Substitutions in a minibinder against a Paenibacillus response regulatory domain

A phenylalanine on a target helix, beside a short strand and its flanking loops, marked the site studied here. The target was a response regulatory domain-containing protein from Paenibacillus, possibly one domain of it, and the binder had 68 residues. All structures and outcomes were computed by prediction, and none was measured.

Target: MRAILVDDEQLALRQLRQMLECDVGGVEVIEMCMDPSQVVDMTTKHQPDVVFLDIHMPGINGLQLGEQLQSAVPGTEIVFVTGCGQCTADAFKLNALDYILKPIQADRLRQTVQHLREKQKANEETDLNSQRH

Starting binder: SRERRIRRLKRRLSRLMARVGRIHERYEDRVAADPGNTALAERYARLGNGALWAMFRTRRRINRLEAQ

Predicted structure:
Amino acid sequence: MRAILVDDEQLALRQLRQMLECDVGGVEVIEMCMDPSQVVDMTTKHQPDVVFLDIHMPGINGLQLGEQLQSAVPGTEIVFVTGCGQCTADAFKLNALDYILKPIQADRLRQTVQHLREKQKANEETDLNSQRH
Amino acid sequence: SRERRIRRLKRRLSRLMARVGRIHERYEDRVAADPGNTALAERYARLGNGALWAMFRTRRRINRLEAQ
């Protein structure tokens, strides 16, 4: 499972990478991005399974960026990670895979990765069914 | 019936959304006013993430049943 992490704080990126690769396992972090202006191109190039996206970054609204990613790279799942719960309803309307409050617990992140695996399995079943139409 | 299960899950989803809102209202200003209080931030995140996980999982169950 391949992931891109987006956060303007380097410590947050390193901590999340360690949790995904070491504590949870089964997730490869292929890029860490501190500059939100590069995220759409990077995601389009790499076609990751998931983007972990901080909502509060200087100069851009992470919810707007998540919406752009869903339009540009519809095969990639979005997980919002934030210190603030105010955007839950909007993230839910965007059909994001998950919404996680910081500080992240390893057990909570395992649940998110399990959701991702379940959704990937369901998408494979949907693709097979659509070939019969 | 499948319709009855979907209705129960939608009611549960509404209750979970309300719970997330109450957790946010209870903790939002306190966490913002005391950024060095890591124990308070951790308590908020633990309660909030528990309810959020349940909420997103409930939506997935509804979507799965509706797709059948």

The binder's first helix lay against target G85, Q86, T88 and F92, while its second ran along the D98–L101 strand and neighbouring loops and helices. Each variant was made from, and compared with, the best design so far. Substituted positions always belong to the binder.

(1) A45S+W53N changed the second helix, where A45 touched target P103 and W53 met R108 and Q111. Predicted binding was stronger, and both substitutions were kept. N53 preserved the tryptophan's contacts, while S45 added hydrogen bonds to Q105 and the P103 backbone, suggesting that a small hydroxyl suited this loop.

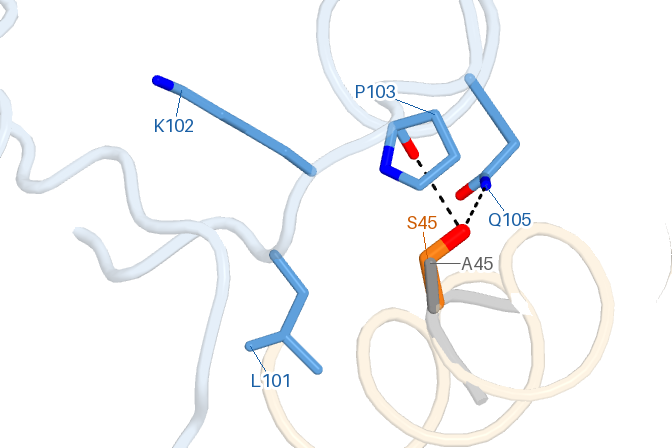
A45S beside target L101, P103 and Q105, with the old side chain gray, the new one orange and target residues blue. The close-ups each come from a single predicted structure, whose polar contacts are dashed; the text counts only contacts that most of the models share.

(2) S45A+G48L removed that hydroxyl and enlarged a glycine that grazed target L101. The predicted effect was strongly negative. L48 reached L101, but binder L52 lost it and the serine's hydrogen bonds disappeared. Crowding may have compounded the loss of polar contacts.

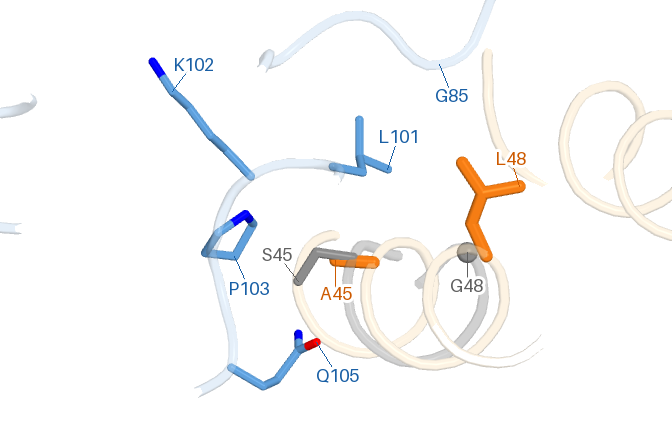
S45A+G48L with target G85, L101, P103 and Q105.

(3) E28L+M55H replaced a first-helix glutamate resting on target Q86 and a second-helix methionine covering T88 and F92. Predicted binding weakened. L28 found no lasting partner and H55 retained only F92, possibly because histidine fitted this nonpolar patch less well.

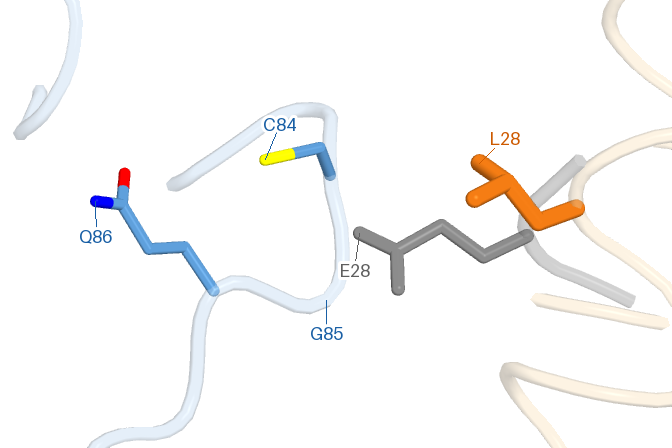
E28L near target C84, G85 and Q86.

(4) N49D+R59Q altered residues hydrogen-bonded to the target backbone, N49 at L101 and R59 at F92 and A96. Predicted binding was much weaker, and the binder could not be placed reliably. Aspartate lacks asparagine's hydrogen-bond donor, and glutamine lacks arginine's reach, so either could have been responsible.

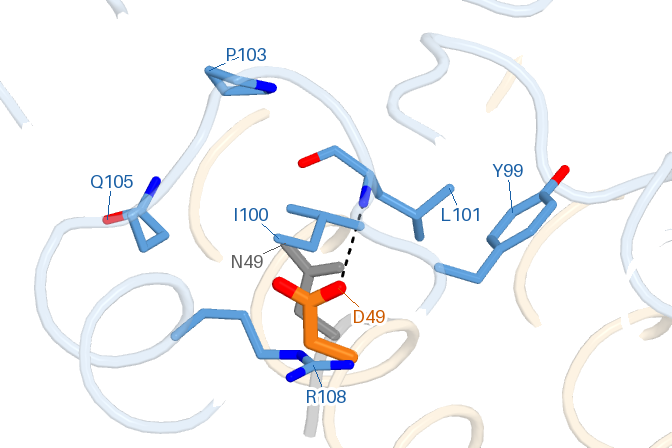
N49D with target L101, Q105 and R108.

(5) In R46Y+F56H, the arginine had touched target Q105, and the phenylalanine had lain against F92 and L97–Y99. A large negative effect was predicted. Y46 only brushed Q105, while H56 bonded to the Y99 backbone but lost L97. The new bond probably could not replace the phenyl ring's hydrophobic packing.

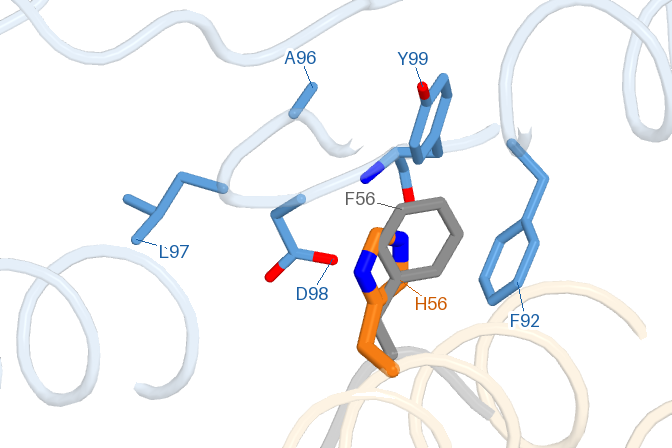
F56H among target F92, L97, D98 and Y99.

(6) E28H+R59M exchanged the residues meeting target Q86 and the F92–A96 backbone. The predicted effect was negative. H28 merely grazed C84, and binder H24 lost G85. M59 still touched F92 but could not donate arginine's hydrogen bonds, a plausible cost.

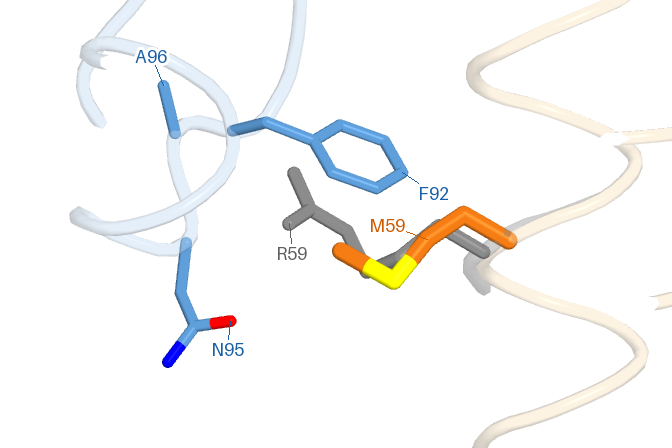
R59M beside target F92, N95 and A96.

(7) N49Y+R59E revisited the side chains bonded to the backbone of target L101, F92 and A96. Predicted binding fell sharply, leaving no dependable model of the complex. Tyrosine may have been too bulky, and glutamate would be expected to pair poorly with backbone carbonyls.

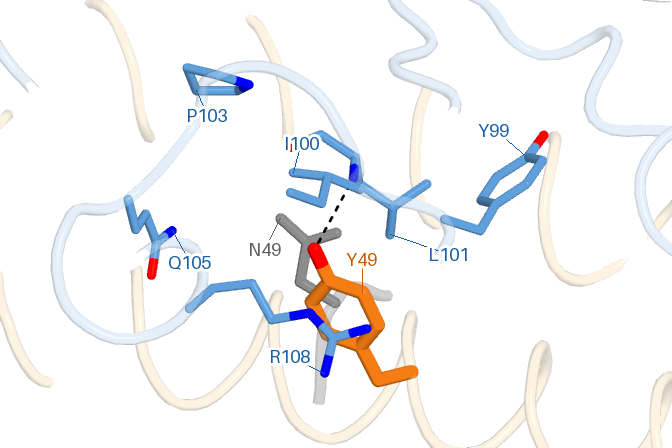
N49Y with target L101, Q105 and R108.

(8) S45G+L52F changed the serine at the target's P103 loop and a leucine seated among T88, Y99 and L101. The predicted effect was strongly negative, and the binder's position became uncertain. Glycine removes the hydroxyl and tends to loosen helices, while phenylalanine may have overfilled the leucine's space.

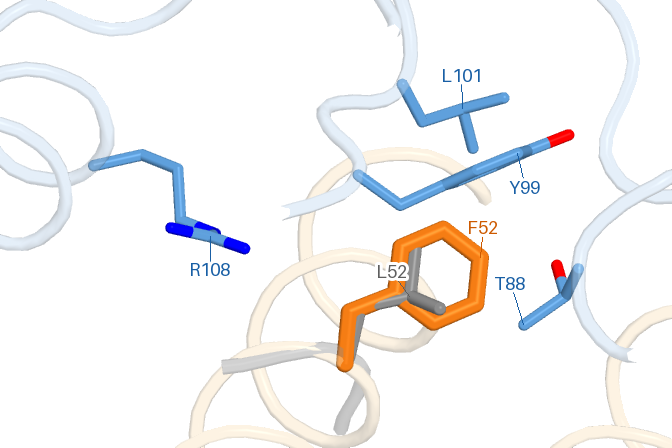
L52F among target T88, Y99 and L101.

(9) E28T+Y44R replaced the glutamate on target Q86 and a second-helix tyrosine that touched L101 and bonded to the G85 backbone. Predicted binding was essentially unchanged, and neither substitution was kept. T28 made no persistent contact, but R44 bonded to the G83 backbone and binder H24 to Q86, suggesting that this loop accepted alternative partners.

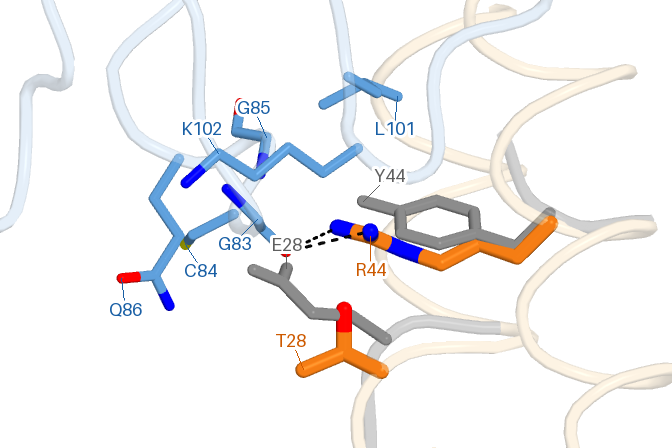
E28T+Y44R along target G83–Q86 and L101.

(10) N53D+R59A altered the asparagine against target R108 and Q111 and the arginine at F92, N95 and A96. Weaker binding was predicted. D53 gained a salt bridge to R108 and a hydrogen bond to H115 but lay near the like-charged D98, while A59 kept only F92. Repulsion and lost backbone bonds may have outweighed the gains.

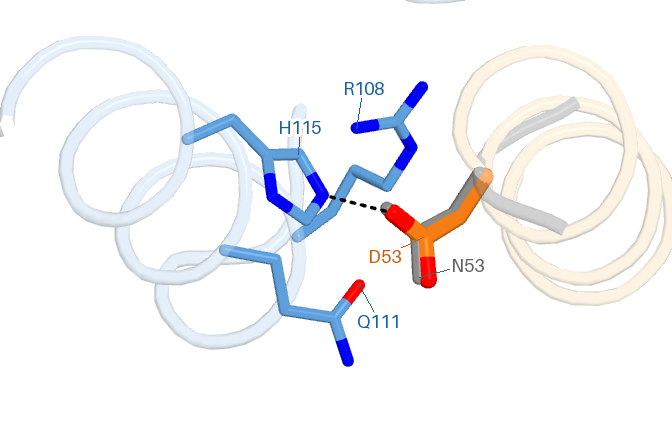
N53D with target R108, Q111 and H115.

(11) L52P+R59Q changed the leucine on target T88, Y99 and L101 together with the arginine beside F92. Predicted binding was far weaker, and no convincing arrangement emerged. Proline probably distorted the helix in the middle of the interface, on top of any loss at position 59.

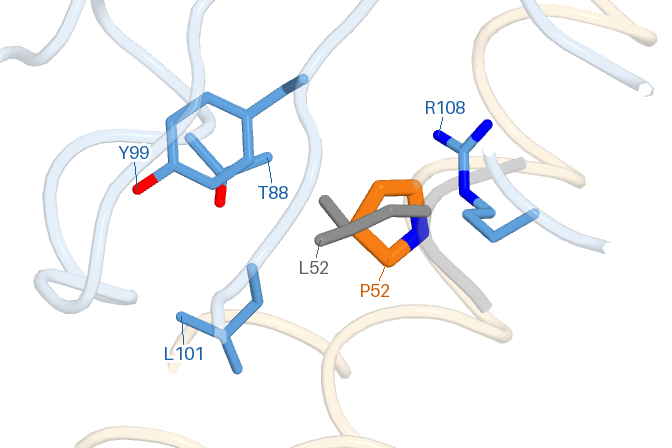
L52P among target T88, Y99 and L101.

(12) L52F+R59L placed hydrophobic side chains at the same positions, facing target Y99 and F92 respectively. The predicted effect was again strongly negative. F52 retained the leucine's partners, whereas L59 lost N95 and the backbone bonds. That loss probably mattered, although the contacts did not explain why the drop exceeded those with R59M or R59A.

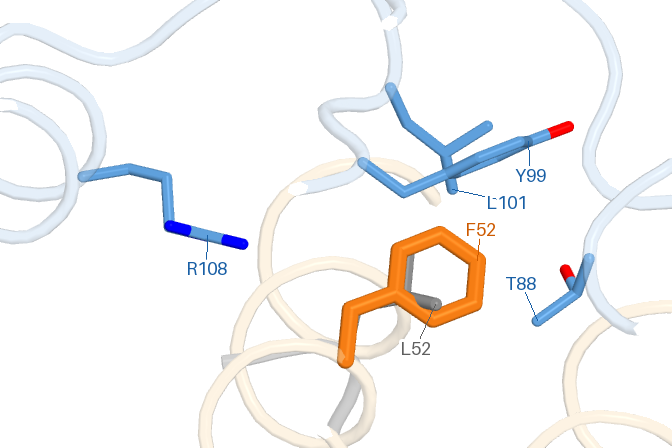
L52F beside target T88, Y99, L101 and R108.

(13) S45D+R60Q replaced the serine bonded to target P103 and Q105 and a second-helix arginine bonded to H115. Predicted binding weakened greatly, with no trustworthy placement of the binder. Aspartate cannot donate the serine's hydrogen bond to a backbone carbonyl, a possible cause.

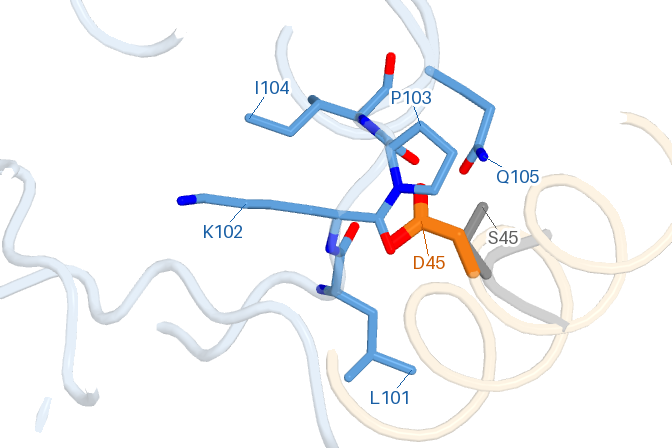
S45D, overlaid on the earlier design's pose, with target L101–Q105.

(14) G48A+R60D changed the glycine skimming target L101 and the arginine on H115. The predicted effect was positive, and both were carried forward. D60 bonded to H115 and formed a salt bridge with K119, binder F56 gained A91, and N53 switched its hydrogen bond from Q111 to D98. A48 still only skimmed L101. Alanine may have steadied the helix, and removing a positive charge near K119 may also have helped.

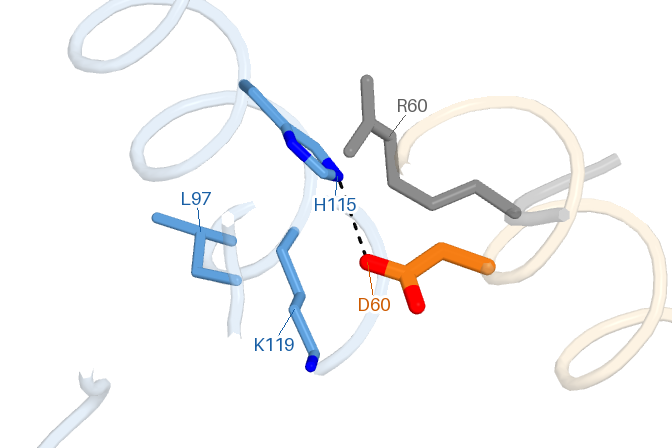
R60D with target L97, H115 and K119.

(15) R46T+D60I replaced the arginine on target Q105 and the aspartate paired with H115 and K119. Predicted binding hardly moved, so the best design so far stood. T46 only grazed Q105, and I60 rested on H115. The salt bridge thus seemed dispensable, perhaps offset by packing and by binder E28 bonding to Q86.

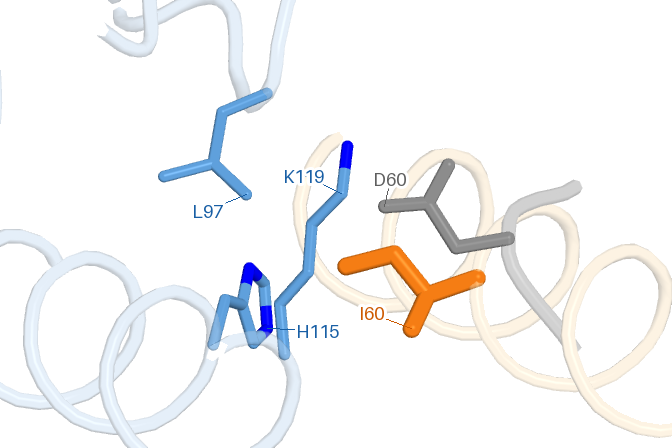
D60I with target L97, H115 and K119.

(16) E42R+N53R altered second-helix residues hydrogen-bonded to target Q105 and D98, respectively. The predicted effect was negative. R42 made only glancing contacts, R53 bonded to Q111 in place of D98, and binder F56 lost A91 and A96. Added positive charge near target R108 may have been unfavorable.

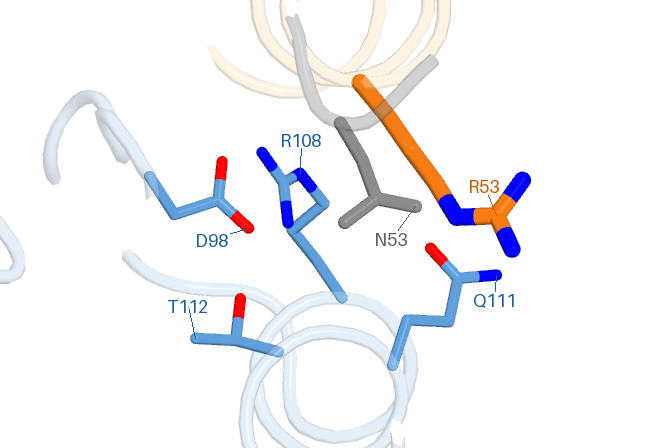
N53R among target D98, R108 and Q111.

(17) E28T+F56N changed the glutamate, now bonded to the target's G85 backbone, and the phenylalanine spanning A91, F92 and A96–Y99. Much weaker binding was predicted, without a reliable complex. Since E28T had been tolerated alongside Y44R, loss of the ring was the likelier cause.

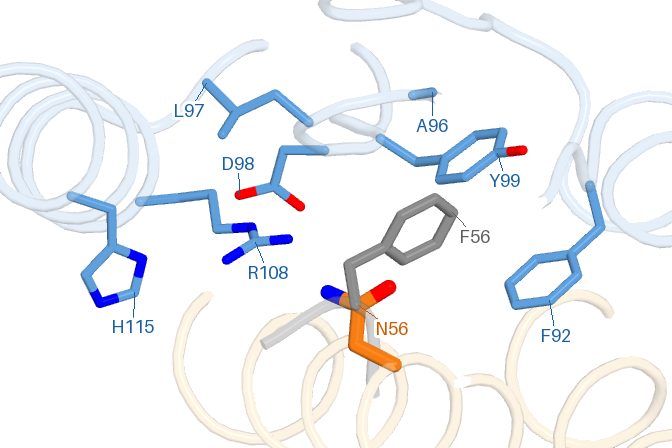
F56N with target F92 and A96–Y99.

(18) E28D+G50P shortened the side chain at target G85 and replaced a second-helix glycine that had no regular partner. Predicted binding strengthened, and both were kept. D28 retained the backbone bond and added C84, while binder Y44 regained its bond to G85 and L52 returned to L101. P50 only brushed R108 and Q111. The shorter acid may have fitted the loop better, but the contacts did not explain the proline's role.

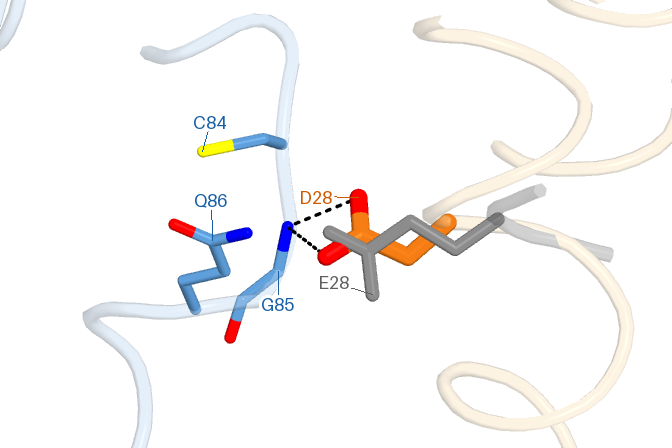
E28D beside target C84, G85 and Q86.

Variant 18 was the best overall. It carried E28D+A45S+G48A+G50P+W53N+R60D, had a confidently modelled interface, and was predicted to bind much more strongly than the starting design.

Final binder: SRERRIRRLKRRLSRLMARVGRIHERYDDRVAADPGNTALAERYSRLANPALNAMFRTRDRINRLEAQ

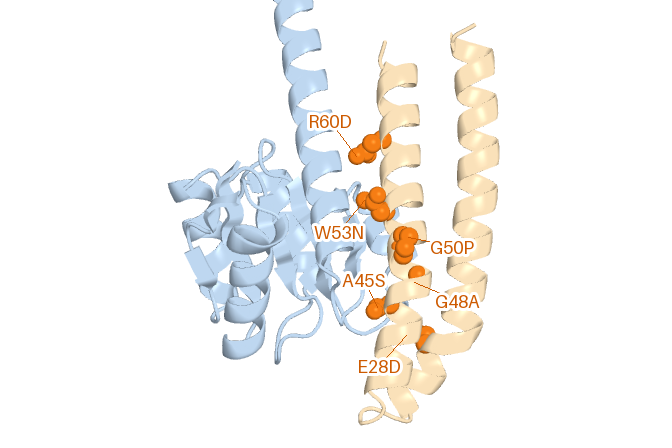
The final complex, with the target pale blue, the binder pale orange and side chains differing from the start as orange spheres.

Because substitutions came in pairs, individual roles remained inferences. The predictions favored a hydrophobic centre, with binder L52 against target T88, Y99 and L101, and F56 against F92 and the strand. Around it they favored hydrogen-bond donors to the target backbone: a small serine at 45, asparagine at 49 and the long arginine at 59. The best design also used alanine at 48, asparagine at 53, and aspartates at 28 and 60 facing target G85 and K119, although those last positions tolerated alternatives. The predictions argued against bulk at 48, phenylalanine or proline at 52, charge at 45, 49 or 53, polar residues at 56, and every tested replacement of R59.